# Side-chain swaps in an antibody Fv against an ArsR family regulator

The target was an ArsR family transcriptional regulator from Betaproteobacteria.

Target sequence: MSIARRIAEADRRRAILAALSISAAYTLPERALRAQVEGIGYALSLDVLRADIAWLAEIGLVERAEMDDVSLTDRGLDIVLGRAQVPGVRRPEPGEL

Starting Fv, numbered sequentially along each chain: VH: QVQLQESGPGLVKPSETLSLTCTVSGFSVDTYFSHWVRQAPGKGLEWLGVIYKEDYIVYNTPFTSRLTISVDTSKNQFSLKLSSVTAADTAVYYCARSYAGAFDHWGQGTLVTVSS VL: EIVLTQSPDFQSVTPKEKVTITCRASQSVRRLLHWYQQKPDQSPKLLIKHASTLQSGIPSRFSGSGSGTDFTLTINSLEAEDAATYYCQQNYSLTQTFGQGTKLEIK

Folding the sequences together gives this model.
Amino acid sequence: MSIARRIAEADRRRAILAALSISAAYTLPERALRAQVEGIGYALSLDVLRADIAWLAEIGLVERAEMDDVSLTDRGLDIVLGRAQVPGVRRPEPGEL
Amino acid sequence: QVQLQESGPGLVKPSETLSLTCTVSGFSVDTYFSHWVRQAPGKGLEWLGVIYKEDYIVYNTPFTSRLTISVDTSKNQFSLKLSSVTAADTAVYYCARSYAGAFDHWGQGTLVTVSS
Amino acid sequence: EIVLTQSPDFQSVTPKEKVTITCRASQSVRRLLHWYQQKPDQSPKLLIKHASTLQSGIPSRFSGSGSGTDFTLTINSLEAEDAATYYCQQNYSLTQTFGQGTKLEIK
């Protein structure tokens, strides 16, 4: 796996968490989440989004609910806010928060 | 078809190292999170640890000093080494794959007996 | 470490009855809780993921509910092949854990 691909995945995963963090109850349906992520410059298929959501759920940063909803966990919020860090998710840049 | 298969010696002497390999097919080992879980005879399931792409490794707390999990992408395998074993390490050892945090595929399990 | 405590440890049940098994977490795991069935001499089999989502290929008589600390696995109209041990598992924390198991036997 190339370095550029790792960076792109880490950026995209952070964008997913960030979109959830500004949403009501930290929750979005998949298609709305995809639209939010695409709106900030990450072109992705629904299959790629689902793979990212599954990856983030593996380590407890998001969770699935019924009706295709994706919700941010307290641990996921910590990652967005820079209170914690994990390999595979981009850290916030200075001033981003 | 997704399959996982454990292999390794079924008998290990006390104080030696238990070594197992999980061979996977139907998916690439570097695409999913790979786990080891064990079950002592008549007992419940005990999670041992997880590996993803050699970069993400977490061991269950009691095992952090004795357990090593590794992956060999070229062979589509991941492995477990548990050092300084005692009779308490006698168990059926399972390898498993997870997706979204749930173990959706398991190996058949292999019994490892720790005995003189 | 998050401890998962199942209840009951053991239950002898009659076919066609409704069976309820509970799993209580020592702290919130949100919805990151999953259920498994293990028949004698077999590996575990995933039944329910994310508290309530039925795994593909699992009969609809199985269902899950709950969030936070209290979770329930329900088997509507028990069948003979459902005699097994059932486990809950969480992946909310870095250190994943299983409940101690609930063994169901047929009367």

All structures and outcomes described here were computed predictions, not measurements.

## Heavy-chain Tyr56 to Arg and light-chain His50 to Asp

With heavy-chain Tyr56 to Arg and light-chain His50 to Asp, predicted affinity was far lower than that of the start, which remained the working design. Tyr56 had rested against target Ile59, while His50 had contacted target Glu63 and Arg64. The mutant could not be placed reliably. Charge beside Ile59 or repulsion from Glu63 may have been responsible.

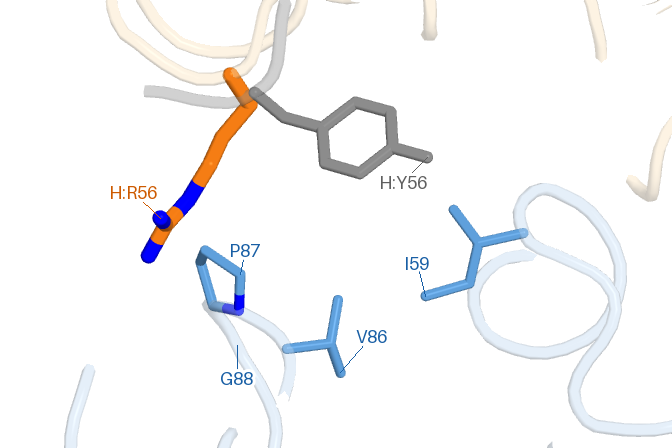
Heavy-chain Tyr56 to Arg overlaid on the earlier pose, with the old side chain gray, the new one orange, and target Ile59, Val86 and Pro87 blue. Only one of the repeated predictions is pictured each time, with dashes for its possible hydrogen bonds; only those that persist from model to model count as bonds in the text.

## Heavy-chain Lys53 to Arg

Heavy-chain Lys53 to Arg yielded a mutant predicted to grip the target more firmly, and it became the working design. Arginine kept lysine's contact with target Met1 and added a salt bridge to Glu9, while heavy-chain Tyr56 gained contact with target Val86. The longer reach to Glu9 probably outweighed the nearby like charge of target Arg6.

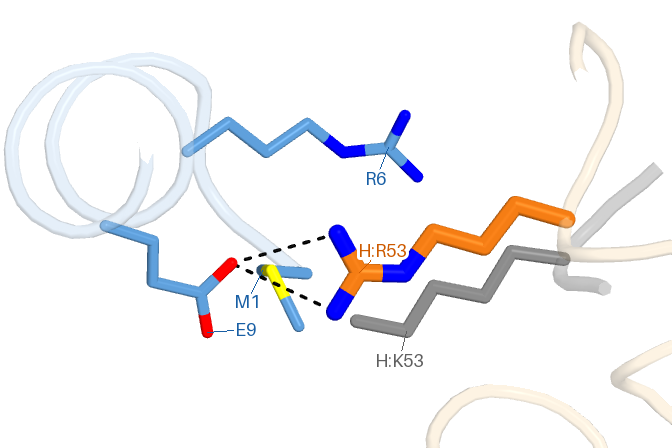
Heavy-chain Lys53 to Arg, with target Met1, Arg6 and Glu9.

## Heavy-chain Ala100 to Asp

As for heavy-chain Ala100 to Asp, modelled binding was looser, so alanine stayed. Aspartate still touched target Ala54, but its backbone no longer hydrogen-bonded to Glu58. A carboxylate was plausibly unwelcome so near that glutamate.

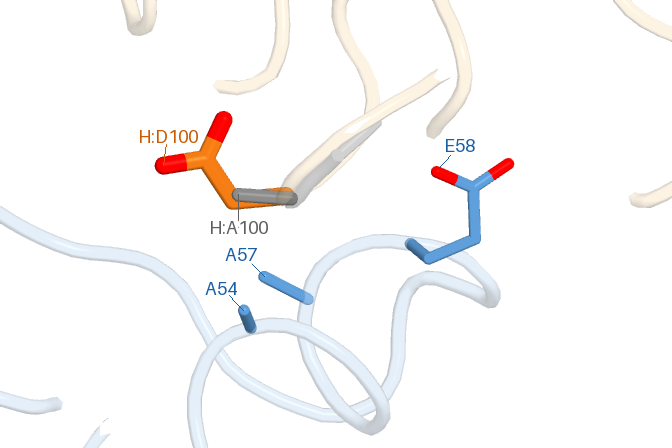
Heavy-chain Ala100 to Asp, with target Ala54, Ala57 and Glu58.

## Light-chain Leu32 to Asn

The computed affinity of the light-chain Leu32 to Asn mutant was far below the working design's, and the swap was dropped. Leucine had lain against target Gly60 and Glu63, whereas asparagine found no lasting partner. The Fv shifted, gaining heavy-chain contacts with target Arg6 and Pro87 but losing the bond from heavy-chain Gly101 to target Glu58 and the hold of light-chain Arg30 on target Leu72 and Thr73. Leucine's nonpolar bulk seemed to help seat the binder.

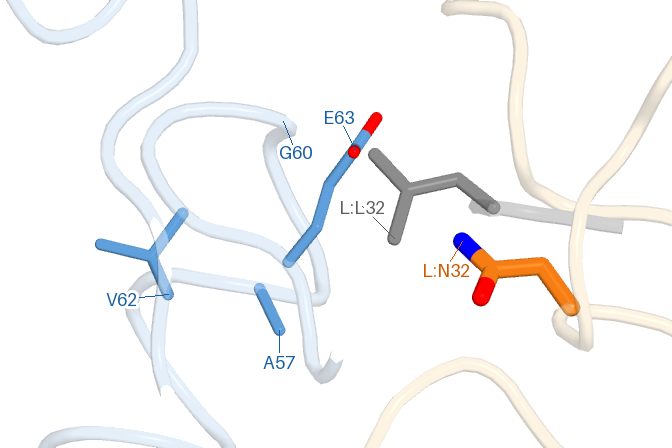
Light-chain Leu32 to Asn, with target Gly60, Val62 and Glu63.

## Light-chain Arg30 to Met and Asn91 to Tyr

Light-chain Arg30 to Met and Asn91 to Tyr gave a far weaker predicted grip, and neither was kept. Arg30 had formed a salt bridge with target Glu63, and Asn91 had hydrogen-bonded to the target backbone at Ala57 and Glu58. No dependable pose emerged. Methionine cannot form that bridge and tyrosine may have been too bulky, but their effects could not be separated.

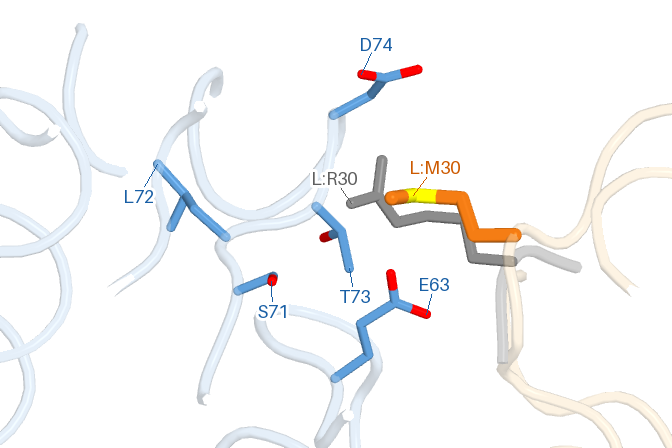
Light-chain Arg30 to Met, with target Glu63, Leu72, Thr73 and Asp74.

## Light-chain Tyr92 to Phe

With light-chain Tyr92 to Phe, the Fv was expected to bind more loosely, so tyrosine was retained. The ring still met target Thr73, but the hydrogen bond to Arg75 disappeared. Because that bond came from the binder's backbone, removing the hydroxyl presumably acted indirectly.

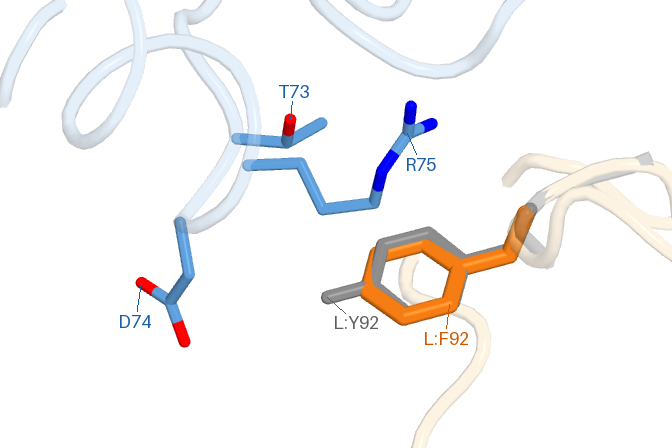
Light-chain Tyr92 to Phe, with target Thr73, Asp74 and Arg75.

## Light-chain Leu94 to Trp

Predicted affinity was about the same after light-chain Leu94 to Trp, and the working design went unchanged. Leucine had only grazed target Arg75, while tryptophan lay against both Arg75 and Val86. The added contact brought no evident benefit.

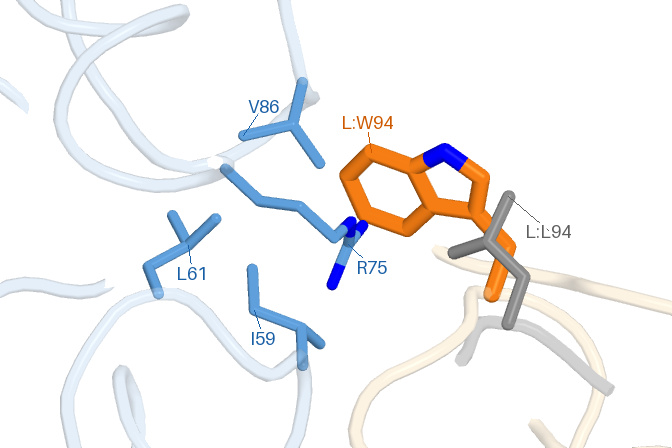
Light-chain Leu94 to Trp, with target Ile59, Arg75 and Val86.

## Heavy-chain Tyr99 to Arg and light-chain Tyr92 to Arg

Heavy-chain Tyr99 to Arg with light-chain Tyr92 to Arg yielded a mutant modelled to hold far less firmly, and it was set aside. The tyrosines had covered target Ala54 and Thr73, respectively, with their backbones bonded to Glu58 and Arg75. The mutant's placement was uncertain, leaving lost aromatic packing and repulsion from target Arg75 as possible causes.

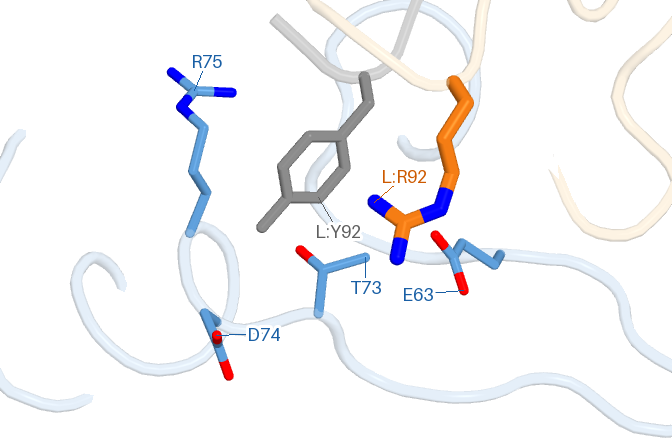
Light-chain Tyr92 to Arg, with target Glu63, Thr73 and Arg75.

## Heavy-chain Phe33 to Tyr and Ser98 to Phe

For heavy-chain Phe33 to Tyr and Ser98 to Phe, predicted binding was far looser, and both were discarded. Phe33 had nestled against target Trp55, Glu58 and Ile59, and Ser98 had hydrogen-bonded to Glu58. No trustworthy pose was obtained. The pair removed serine's hydroxyl and enlarged both side chains, perhaps crowding the glutamate.

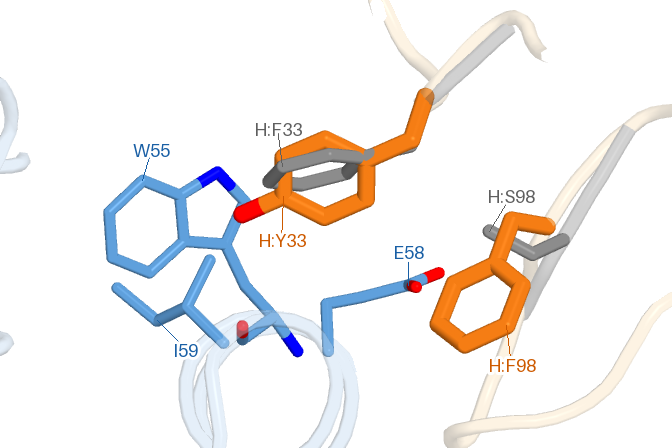
Heavy-chain Phe33 to Tyr and Ser98 to Phe overlaid on the earlier pose, with target Trp55, Glu58 and Ile59.

## Heavy-chain Tyr52 to Glu and Ala100 to Tyr

Computed affinity fell far below the working design's with heavy-chain Tyr52 to Glu and Ala100 to Tyr, so neither advanced. The original residues had touched target Trp55 and Ala54, respectively, but neither replacement held a stable contact. The Fv moved, and the heavy chain lost further packing against target Met1, Ala54 and Val86. Trading a ring for a charge, or a methyl group for a ring, could each have unseated it.

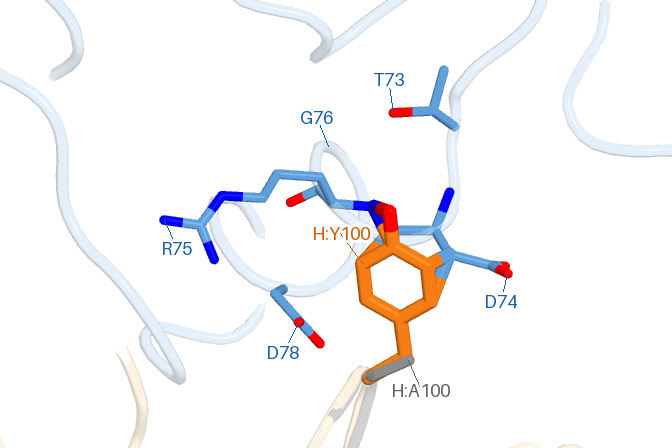
Heavy-chain Ala100 to Tyr, with the old binder overlaid on the new pose near target Thr73, Asp74, Arg75 and Asp78.

## Heavy-chain Tyr56 to Phe and light-chain Gln96 to Trp

Heavy-chain Tyr56 to Phe and light-chain Gln96 to Trp produced a firmer predicted grip, and both entered the working design. Phe56 kept the contacts with target Ile59 and Val86 and added Pro87. Trp96, like glutamine, only brushed target Glu58, although light-chain Leu94 now reached target Ile59. Better coverage of this nonpolar patch was a likely explanation, but neither swap could be credited alone.

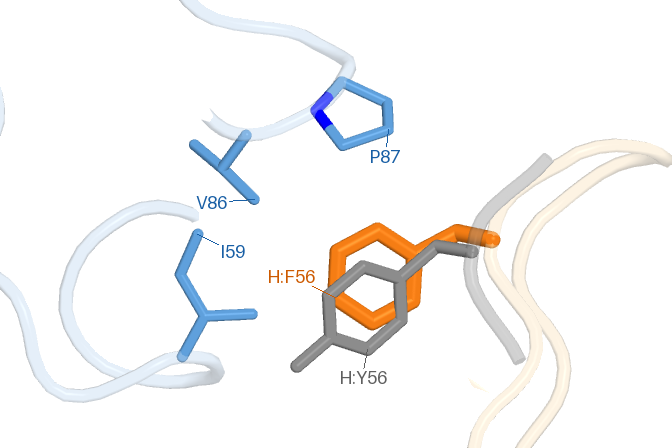
Heavy-chain Tyr56 to Phe, with target Ile59, Val86 and Pro87.

## Heavy-chain Phe56 to Leu

With heavy-chain Phe56 to Leu, the mutant was predicted to bind much like the working design, which kept phenylalanine. Leucine merely skimmed target Ile59, Val86 and Pro87, suggesting that close aromatic packing there was dispensable.

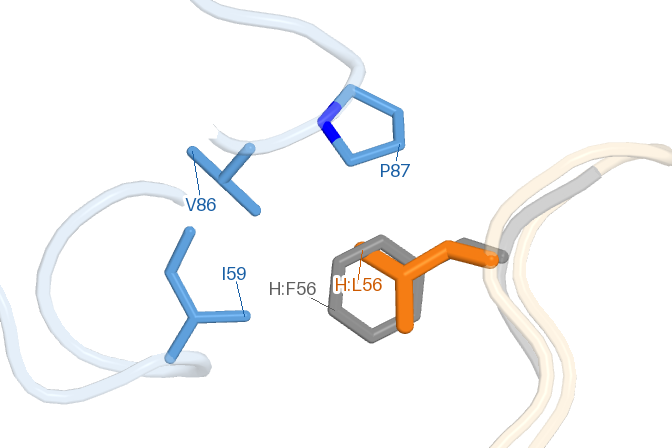
Heavy-chain Phe56 to Leu, with target Ile59, Val86 and Pro87.

## Heavy-chain Ala100 to Val and light-chain Asn91 to His

Expected affinity was far lower with heavy-chain Ala100 to Val and light-chain Asn91 to His, and the pair was dropped. Valine preserved alanine's contacts. Histidine kept the bond to the backbone of target Ala57 but only leaned against Glu58. Elsewhere, heavy-chain Tyr52 lost a hydrogen bond to target Trp55, while light-chain Tyr92 gained one to the backbone of target Arg75. The missing Glu58 bond may have mattered, but these mixed changes did not readily explain so large a decline.

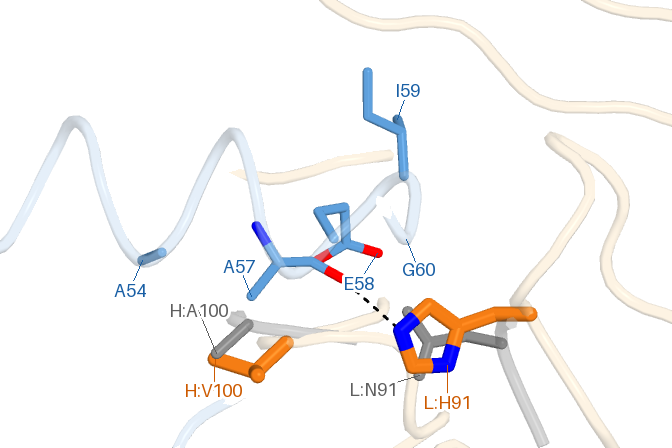
Light-chain Asn91 to His and heavy-chain Ala100 to Val, with target Ala54, Ala57 and Glu58.

## Light-chain Arg30 to Gln and Ser93 to Thr

Light-chain Arg30 to Gln and Ser93 to Thr yielded a mutant computed to grip more firmly, which became the working design. Glutamine stayed against target Thr73, gave up the Glu63 salt bridge, and bonded to the target backbone at Asp74 instead of Leu72. Threonine, like serine, scarcely reached target Arg75, and heavy-chain Ala100 lost its backbone bond to target Glu58. The contacts offered no clear explanation for the gain, and neither swap was tested alone.

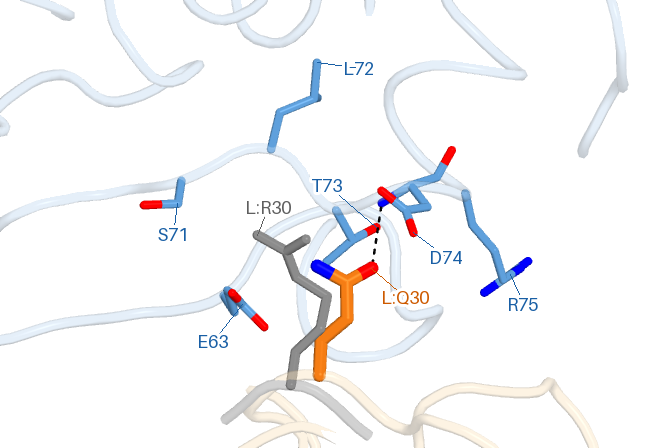
Light-chain Arg30 to Gln, with target Glu63, Leu72, Thr73 and Asp74.

## Light-chain Gln30 to Arg and Asn91 to Leu

As for light-chain Gln30 to Arg with Asn91 to Leu, modelled binding was far looser, and the working design stood. Arginine regained its salt bridge to target Glu63, while leucine touched target Ile59 but lost the bonds to the backbone of Ala57 and Glu58. Heavy-chain Ala100 recovered its bond to target Glu58 as neighbouring Tyr99 lost its own, and light-chain Arg31 and Leu32 lost some packing. Since earlier working designs had tolerated Arg30, suspicion fell mainly on leucine, whose side chain cannot hydrogen-bond.

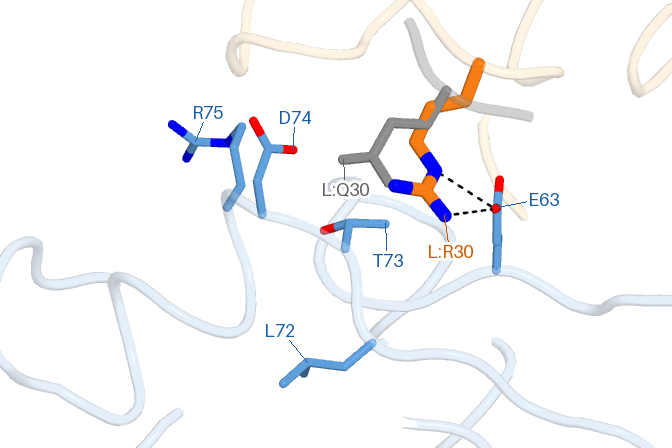
Light-chain Gln30 to Arg, with target Glu63, Thr73 and Asp74.

## The resulting design and the target's preferences

The best design overall carried heavy-chain Lys53 to Arg and Tyr56 to Phe, with light-chain Arg30 to Gln, Ser93 to Thr and Gln96 to Trp. It was predicted to bind far better than the start, through a confidently modelled interface.

Final Fv: VH: QVQLQESGPGLVKPSETLSLTCTVSGFSVDTYFSHWVRQAPGKGLEWLGVIYREDFIVYNTPFTSRLTISVDTSKNQFSLKLSSVTAADTAVYYCARSYAGAFDHWGQGTLVTVSS VL: EIVLTQSPDFQSVTPKEKVTITCRASQSVQRLLHWYQQKPDQSPKLLIKHASTLQSGIPSRFSGSGSGTDFTLTINSLEAEDAATYYCQQNYTLTWTFGQGTKLEIK

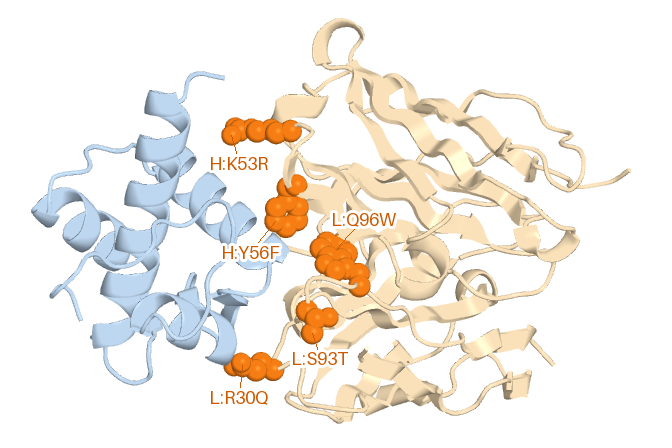
The whole final complex, with the target pale blue, the binder pale orange, and side chains that differ from the start as orange spheres.

The predictions favored an interface built around the target helix bearing Ala54, Trp55, Glu58 and Ile59. Aromatic heavy-chain Phe33, Tyr52 and Tyr99 covered it, with a small, uncharged alanine at position 100. Heavy-chain Ser98 and the backbones of Tyr99 and Gly101 bonded to target Glu58, while the compact amide of light-chain Asn91 engaged the helix backbone.

Around this core, they favored heavy-chain Arg53 within reach of target Glu9, and a nonpolar residue, phenylalanine or leucine, at heavy-chain position 56. On the light chain they preferred leucine at 32 and tyrosine at 92, with Gln30 and Thr93 supported only as a pair and Trp96 only alongside the heavy-chain change at 56. Light-chain Arg31 and His50 held target Glu63 and Arg64, and heavy-chain Asp55 paired with target Arg6.

The predictions argued against an acid at heavy-chain position 100, a small polar replacement for light-chain Leu32, and removal of the light-chain Tyr92 hydroxyl. On the less certain evidence of paired swaps, they also disfavored replacing light-chain Asn91, adding bulk at heavy-chain positions 98 or 100, and exchanging interface rings for charged side chains.